User: How does this 84-residue minibinder sit on its target, a DUF3168 domain-containing protein?

Target: MFEIKDNYLAAGDALTQLLEPLVMSQKLKKVYQANELSEVDERSQITPAAHVLYMGDMLADTAQGGNTSQIKQTWLVVLACRLSIHEGQAGELLVSLLNAIVGKFIAVDGQMLGPFVRVNSPIKPRFTKSHGYYPVAVSVQLRFKTS

Starting design: GEEELEELIKGLSGEDKEILREIYKSMLQKLKFIKAIVASSGDKGENEEKTADLAMGVMQQIAQAYPKYAKYIFKIFNIVYAEV

Predicted complex (target, then binder):
């Protein structure tokens, strides 16, 4: 189980790295994380895109002595497609996104982080005048030790 | 708004002010984006709760990336969340 050191949100970077092959294969144009300071609004976003958003954590277990916690973080990965351009492609992109992250591990700082387990998305697909948004929710179990 | 931000940061260096202005603008756009992706056809109370969860997630992702400014980022979040 991955042990958190200095970056409580290392799983966001892990998800971004797992999605990189989709960018290299041109299935996605961009992967956005909320920690990037670029201004991203619906009109200016580059699509197809994946948005990596942290949704919080839950205590999964506490080790004897109370200083070590097993936590479960929930992350939302939202596929964004422009309707006028990507109509009909969203299904294939969603399958590619799921295959890239669900059940996957990745090495972070010499430890394997994962697996990312698919969970019910708390957010339903959303369609605006210009875009479709297709949320996928994943959870990951991590260990956190207080000093 | 921007007036509240400028009052918050008025005593800081010019460099710190510029970074915090960028954080403010980025957070505002990201929280607007979150509201756009939360389904409006569901229960309003549930949509507000999910919006709050994701908004707090954005704040936490930014604070993790900019630990020097974490106290300001929390205050900026309160300003921005009230605007959206």
């Amino acid at each position: 189980m991955f042990e958190i050191k200095d970056n409580y949100l290392a799983a966001g970077d892990a998800l971004t790295q797992l999605l990189e092959p989709l960018v290299m294969s041109q299935k996605l144009k961009k992967v956005y994380q909320a920690n990037e300071l670029s201004e991203v609004d619906e009109r200016s976003q580059i699509t197809p895109a994946a948005h990596v958003l942290y949704m919080g954590d839950m205590l999964a277990d506490t080790a004897q002595g109370g200083n070590t916690s097993q936590i479960k973080q929930t992350w939302l990965v939202v596929l964004a497609c422009r309707l006028s351009i990507h109509e009909g492609q969203a299904g294939e992109l969603l399958v590619s996104l799921l295959n890239a992250i669900v059940g996957k591990f990745i090495a972070v700082d010499g430890q394997m982080l994962g697996p990312f387990v698919r969970v019910n998305s708390p957010i339903k697909p959303r369609f605006t005048k210009s875009h479709g948004y297709y949320p996928v929710a994943v959870s990951v179990q991590l260990r956190f030790k207080t000093s | 708004g921007e007036e509240e931000l400028e009052e918050l940061i008025k005593g800081l260096s010019g460099e710190d002010k510029e970074i915090l202005r960028e954080i403010y603008k980025s957070m505002l756009q990201k929280l607007k984006f979150i509201k756009a992706i939360v389904a409006s056809s569901g229960d309003k109370g549930e949509n507000e709760e999910k919006t709050a969860d994701l908004a707090m997630g954005v704040m936490q992702q930014i604070a993790q990336a900019y630990p020097k400014y974490a106290k300001y980022i929390f205050k900026i979040f309160n300003i921005v969340y009230a605007e959206v």

Advisor: Every structure and outcome here is computed, with nothing measured in a laboratory. On the binder's second helix, Lys30 meets the target loop around Ala34 and Glu36, while Phe33 rests against target His51 and Tyr133. On its third helix, Leu54 and Gln61 lie against the target strand running through Val52 to Met55. Each step edits the binder and is compared with the reference, the best design so far.

User: Does changing phenylalanine 33 to isoleucine and aspartate 53 to tyrosine give the target a stronger partner?

Advisor: Phe33 packs against target His51 and Tyr133, while Asp53 grazes target Tyr54 and Met55. The prediction is a weaker partner, so the reference stays. Ile33 meets target Asp41 and Glu42 instead, and Tyr53 only brushes target Tyr54. Lost aromatic packing may be the cost, though the edits are not separated.

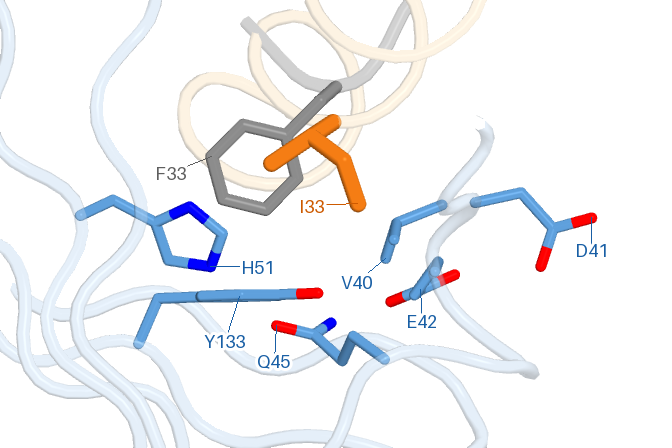
Phenylalanine 33 to isoleucine, with the old side chain gray, the new one orange, and target residues including Asp41, Glu42, His51 and Tyr133 blue. Each close-up shows one of several predicted models, with close polar atoms joined by dashes; the text goes by what most predictions agree on, which may be fewer bonds.

User: How do lysine 30 to tyrosine and valine 58 to alanine affect the thermodynamic favourability of binding?

Advisor: Both original residues touch target Ala34, and Lys30 hydrogen-bonds to the backbone of target Glu36. Predicted favourability falls sharply, and the pair is dropped. No reliable pose emerges. Tyrosine may fit the loop poorly, or alanine may leave a gap.

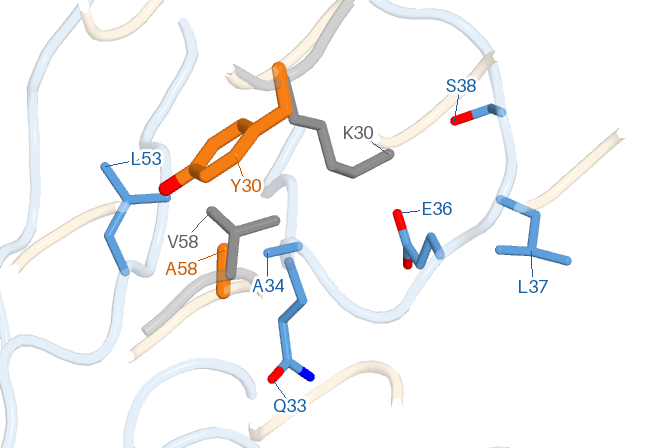
Lysine 30 to tyrosine and valine 58 to alanine, laid onto the earlier pose near target Ala34, Glu36 and Leu53.

User: Is binding preserved with lysine 30 to valine and tyrosine 66 to proline?

Advisor: Lys30 holds target Ala34 and Glu36, and Tyr66 leans on target Leu37. Predicted binding is greatly reduced, and the variant cannot be placed with confidence. Valine's side chain cannot donate a hydrogen bond and proline constrains the backbone, so either could be responsible.

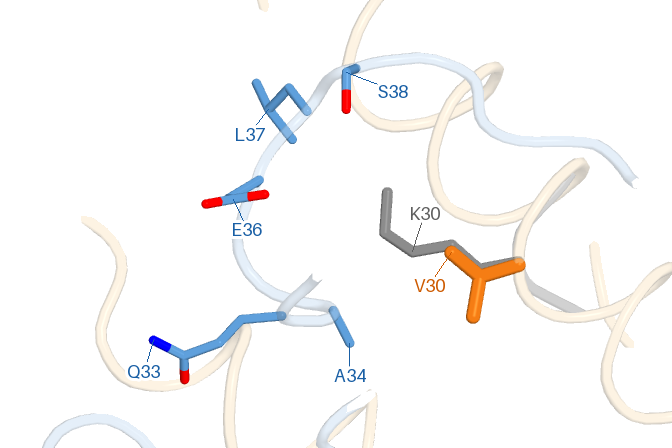
Lysine 30 to valine, overlaid on the earlier pose beside target Ala34, Glu36 and Leu37.

User: Does lysine 50 to leucine make a stronger partner than the reference?

Advisor: Lys50 rests on target Pro122. The modelled partner is equivalent, and the edit is not kept. Leu50 touches the same proline, suggesting that this contact needs a hydrocarbon chain more than a charge.

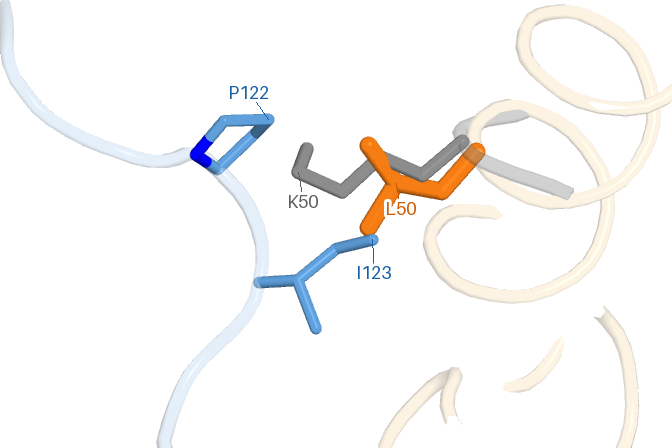
Lysine 50 to leucine beside target Pro122 and Ile123.

User: What happens to favourability with lysine 32 to arginine and glutamine 61 to arginine?

Advisor: Lys32 has no lasting target contact. Gln61 touches target Leu9, Ala34 and Tyr54 and hydrogen-bonds to the backbone of Val52 and Tyr54. Computed favourability goes up, and both edits enter the reference. Arg61 gives up the bond to target Tyr54 but adds packing against target Gln33, Asn35 and Trp75, plus a hydrogen bond to Gln33. Its reach is the likelier explanation, since Arg32 remains unengaged, but neither edit is tested alone.

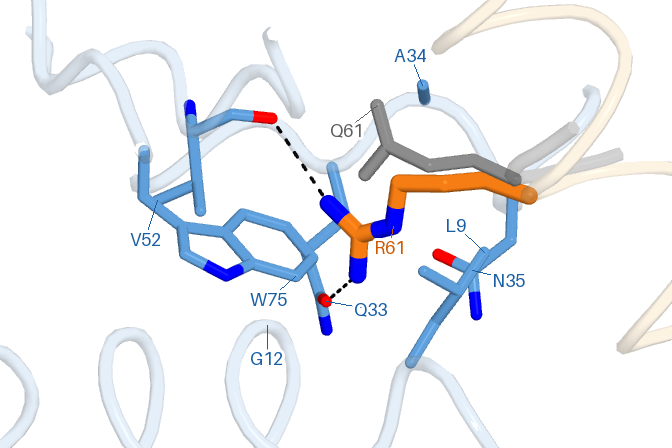
Glutamine 61 to arginine among target Gln33, Asn35, Val52 and Trp75.

User: Does binding hold up with glutamine 60 to methionine and arginine 61 to glutamine?

Advisor: Gln60 skims target Leu9 and Tyr54, while Arg61 reaches target Gln33, Asn35 and Trp75. Predicted binding is reduced, so the reference stands. Met60 settles against target Tyr54, but Gln61 loses arginine's extra contacts, which supports the idea that reach matters here.

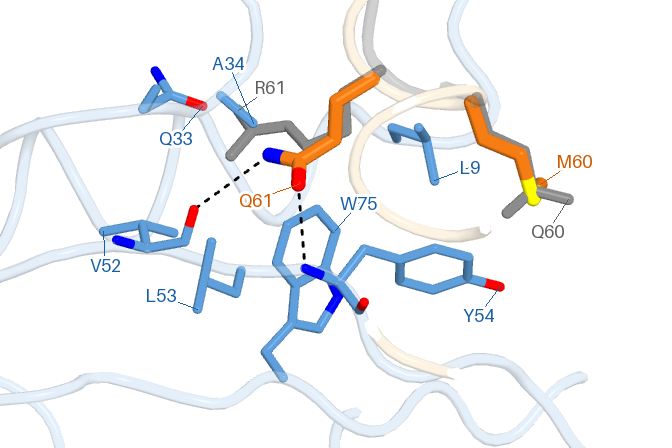
Arginine 61 to glutamine and glutamine 60 to methionine near target Gln33, Tyr54 and Trp75.

User: Would isoleucine 62 to aspartate give the target a stronger partner?

Advisor: Ile62 only grazes target Ala34 and Asn35. The prediction is a far weaker partner, with no dependable pose. Such light contacts do not explain the loss. Isoleucine may support the binder's own helix packing, where a buried charge would be costly.

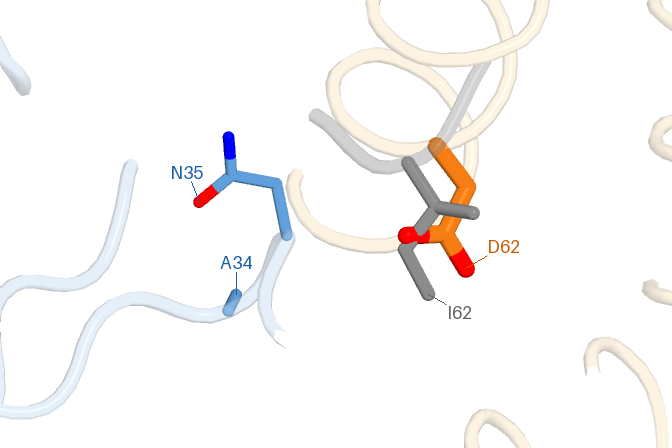
Isoleucine 62 to aspartate beside target Ala34 and Asn35.

User: How does favourability respond to glutamine 29 to glutamate and isoleucine 62 to serine?

Advisor: Gln29 lies against target Glu39, and Ile62 sits just within reach of target Ala34 and Asn35. Computed favourability drops steeply, and the pose is again uncertain. Glu29 could repel target Glu39, although both polar replacements of Ile62 now accompany large losses.

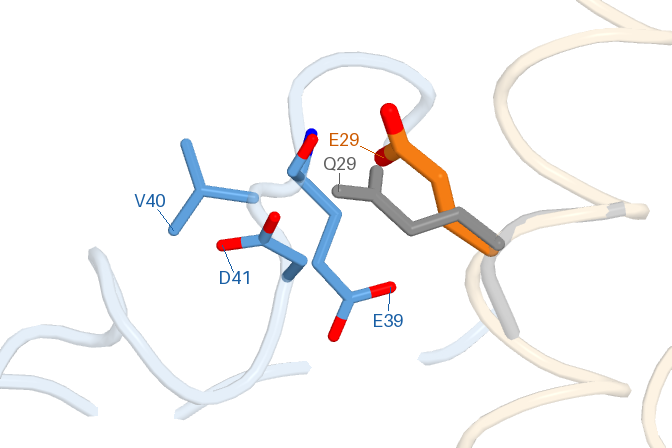
Glutamine 29 to glutamate, placed on the earlier pose near target Glu39, Val40 and Asp41.

User: Is binding preserved with lysine 30 to arginine and arginine 61 to asparagine?

Advisor: Lys30 bonds to the target backbone at Ala34 and Glu36, and Arg61 bonds to target Gln33 and Val52. Binding is expected to be reduced, so neither edit stays. Arg30 adds hydrogen bonds to target Gln33 and Ser38, but Asn61 retains only packing against target Leu9 and Ala34. The loss at binder position 61 probably outweighs any gain at 30.

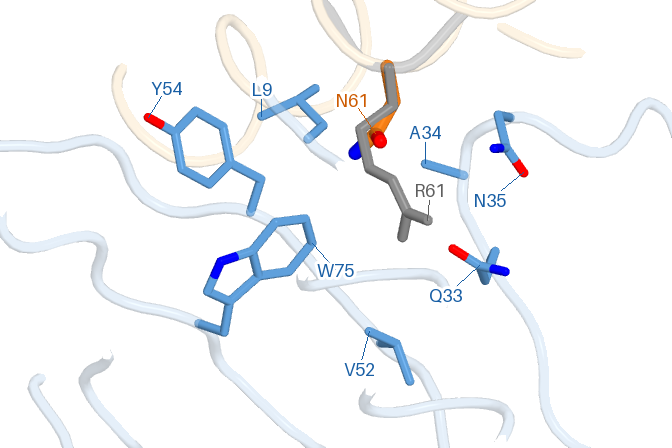
Arginine 61 to asparagine among target Leu9, Gln33, Ala34 and Trp75.

User: Do serine 41 to tyrosine and aspartate 53 to tryptophan make a stronger partner?

Advisor: Ser41, in a binder loop, brushes target Lys124, and Asp53 touches target Met55. The modelled partner is much weaker. Tyr41 finds no stable contact, and Trp53 still meets only target Met55. The added bulk appears to buy nothing, but the contacts leave the size of the drop unexplained.

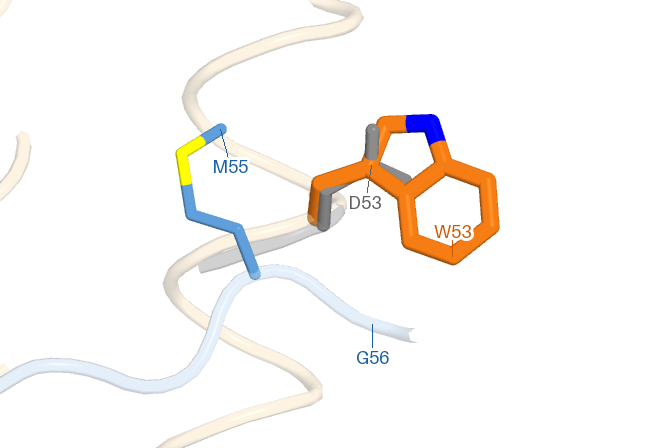
Aspartate 53 to tryptophan beside target Met55 and Gly56.

User: How is favourability affected by serine 40 to asparagine?

Advisor: Ser40, in the same loop, lightly touches target Arg126. Predicted favourability is essentially unaffected, and the reference stays. Asn40 makes an equally faint contact, so this edge position seems to accept either small polar residue.

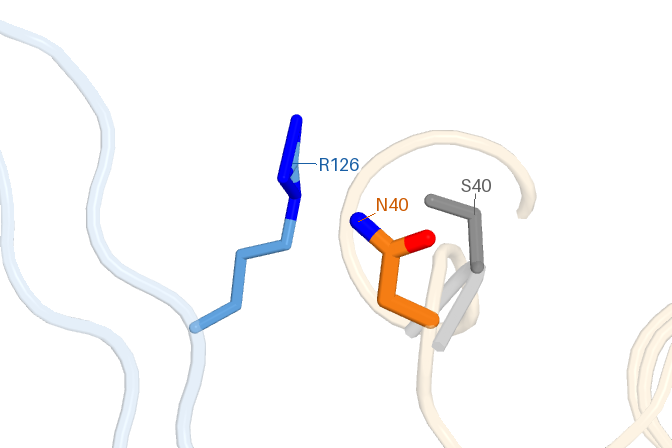
Serine 40 to asparagine beside target Arg126.

User: Is binding preserved with alanine 36 to leucine?

Advisor: Ala36, on the second helix, just reaches target Arg126. Predicted binding is preserved and improved, and this becomes the reference. Leu36 packs against target Glu42, Thr128 and Tyr133, while its backbone hydrogen-bonds to target Arg126. The larger nonpolar side chain probably fills space that alanine leaves empty.

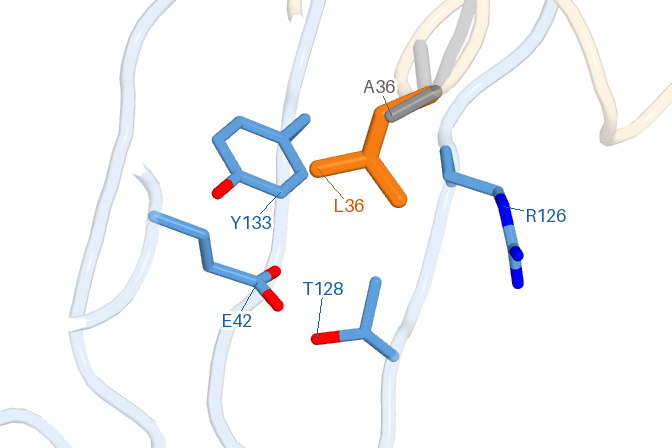
Alanine 36 to leucine among target Glu42, Arg126, Thr128 and Tyr133.

User: Does arginine 61 to tyrosine give the target a stronger partner?

Advisor: Arg61 spans target Leu9, Tyr54 and Trp75, bonding to target Gln33 and the Val52 backbone. The computed partner is weaker, so arginine stays. Tyr61 keeps much of the packing and the bond to target Gln33, but loses target Val52 and Tyr54. A rigid ring apparently cannot match arginine's flexible reach and multiple hydrogen-bond donors.

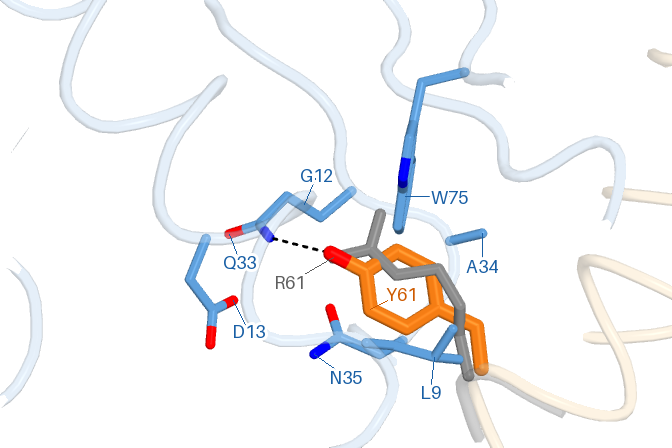
Arginine 61 to tyrosine among target Leu9, Gln33, Asn35 and Trp75.

User: What do serine 26 to glutamine and phenylalanine 33 to leucine do to favourability?

Advisor: Ser26 touches target Leu37, and Phe33 contacts target Val40, His51 and Tyr133. Predicted favourability goes far down. Gln26 adds a bond to the backbone of target Ser38, while Leu33 keeps target His51 and Tyr133 but loses Val40. Binder Ile23 and Gln29 also lose packing, so either the longer glutamine or the missing ring may unsettle the helix.

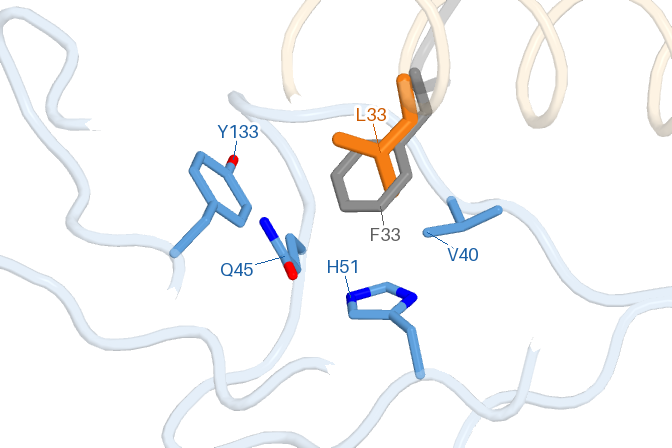
Phenylalanine 33 to leucine near target Val40, His51 and Tyr133.

User: Does binding hold up with glutamine 29 to phenylalanine and alanine 65 to threonine?

Advisor: Gln29 touches target Glu39 and bonds to the backbone of target Val40, while Ala65 grazes target Asn35. Modelled binding holds and improves, and both edits join the reference. Phe29 lies along target Glu39, Val40 and Asp41, and Thr65 hydrogen-bonds to target Asn35. Broader coverage of the loop, the new hydroxyl bond or both could account for the gain.

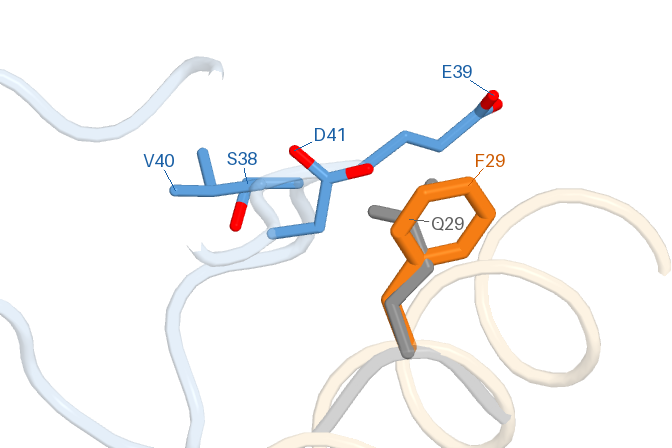
Glutamine 29 to phenylalanine beside target Glu39, Val40 and Asp41.

User: Would lysine 30 to isoleucine and leucine 54 to tryptophan make a stronger partner?

Advisor: Lys30 bonds to target Ser38 and the Glu36 backbone, and Leu54 nestles against target Leu53, Met55 and Leu76. The expected partner is far weaker, with no trustworthy placement. Isoleucine removes a hydrogen-bond donor, and tryptophan may overfill the nonpolar patch. Their shares cannot be separated.

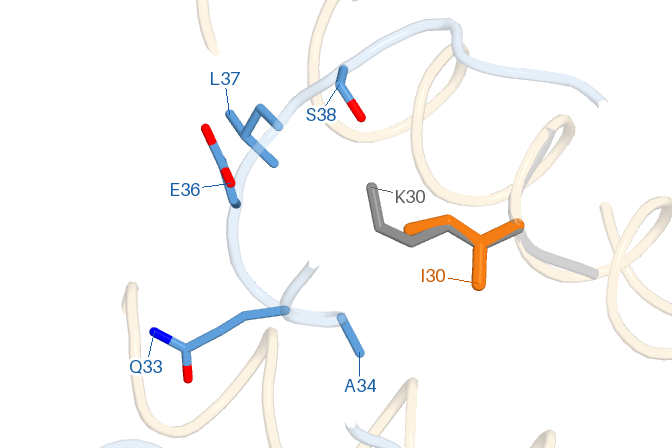
Lysine 30 to isoleucine, superimposed on the earlier pose near target Ala34, Glu36 and Ser38.

User: How does favourability change with lysine 50 to leucine and threonine 65 to alanine?

Advisor: Lys50 now touches target Met55, Pro122 and Ile123, and Thr65 bonds to target Asn35. Computed favourability is about the same, so the reference stands. Leu50 keeps only target Pro122, Ala65 loses the hydrogen bond, and binder Arg61 gains a salt bridge to target Asp13. This hints that Phe29 matters more than Thr65 in their joint gain, though compensation is possible.

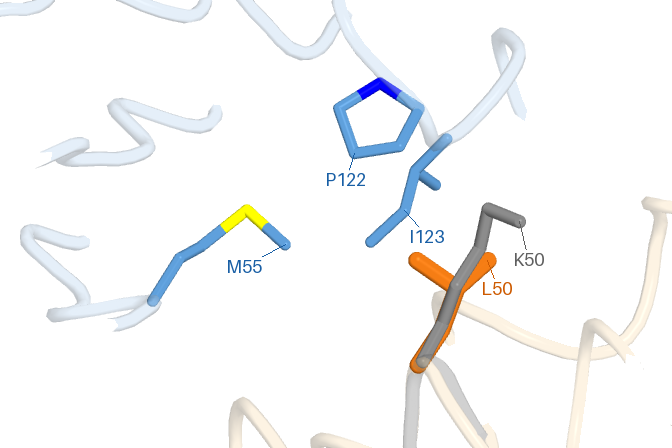
Lysine 50 to leucine near target Met55, Pro122 and Ile123.

User: Is binding preserved with isoleucine 23 to threonine and arginine 61 to alanine?

Advisor: Ile23 rests on target Leu37, and Arg61 bonds to target Gln33, Asn35 and the Val52 backbone. Predicted binding is reduced, and the pair is dropped. Thr23 scarcely reaches target Leu37, and Ala61 keeps only packing against target Ala34 and Asn35. Both may contribute, and the result fits the other replacements of Arg61.

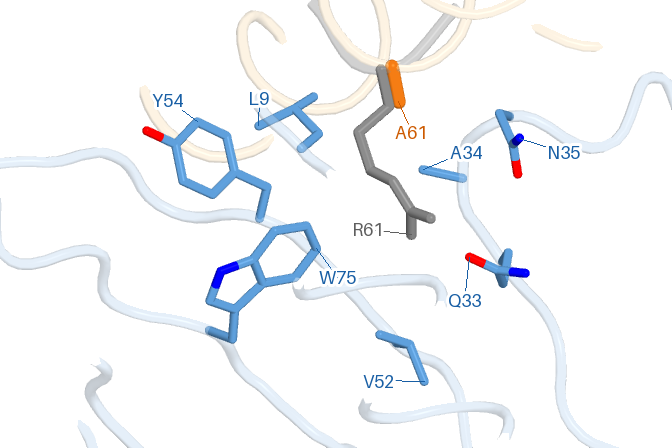
Arginine 61 to alanine among target Gln33, Ala34, Asn35 and Val52.

User: Does glycine 57 to alanine give the target a stronger partner?

Advisor: Gly57, on the third helix, makes glancing contact with target Tyr54. The prediction is a far weaker partner, so glycine stays. Ala57 packs against that tyrosine, but binder Phe29, Lys30 and Leu36 lose contacts with target Glu39, Ser38 and Glu42, respectively. Although other bonds form, the added methyl may act as a wedge that shifts the binder.

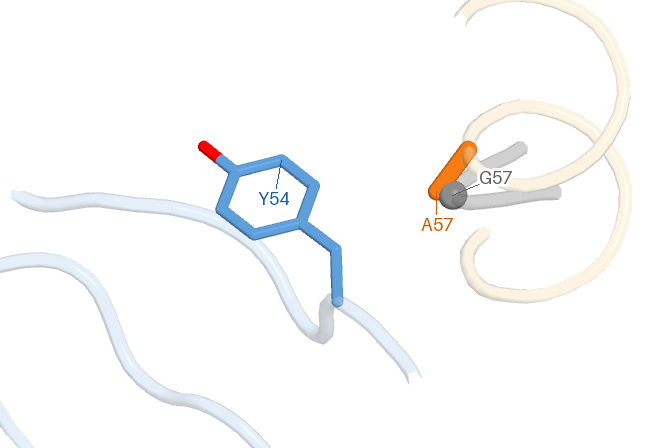
Glycine 57 to alanine beside target Tyr54.

User: Which design comes out best, and what does this target want from a binder?

Advisor: The best carries glutamine 29 to phenylalanine, lysine 32 to arginine, alanine 36 to leucine, glutamine 61 to arginine and alanine 65 to threonine. It is predicted to bind far better than the starting design, with a confidently modelled interface.

Final design: GEEELEELIKGLSGEDKEILREIYKSMLFKLRFIKLIVASSGDKGENEEKTADLAMGVMQRIAQTYPKYAKYIFKIFNIVYAEV

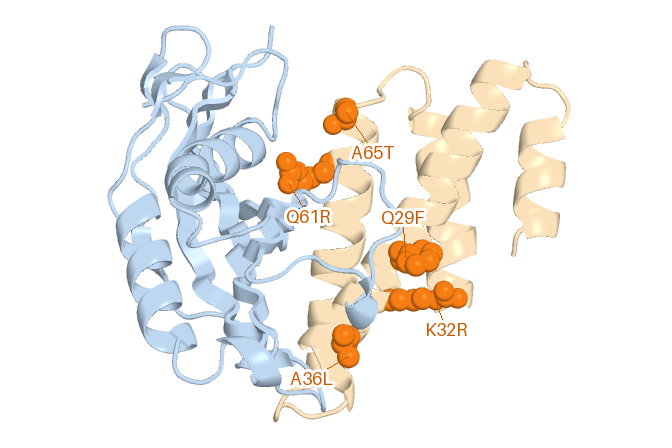
The final complex, with the target pale blue, the binder pale orange and the side chains that differ from the start as orange spheres.

On the binder's second helix, the predictions favour leucine at 36 against target Thr128 and Tyr133. From paired edits, and so less certainly, they favour phenylalanine at 29 along target Glu39 to Asp41, an aromatic ring at 33 against target His51 and Tyr133, and a long hydrogen-bond donor at 30 for the target loop around Glu36.

On the third helix, they favour arginine at 61, reaching target Gln33, Asn35, Val52 and Trp75, and glycine at 57, leaving room for target Tyr54. Binder Leu54 covers the target's nonpolar patch at Leu53, Met55 and Leu76, and binder Ile62 appears worth keeping despite its slight contact. Binder positions 40, 50 and 65 seem more tolerant.

The predictions argue against replacing binder Arg61, enlarging position 57 or making 62 polar, and more tentatively against bulky rings at 53 or 54. A new contact appears to help only when the rest of the interface can stay seated.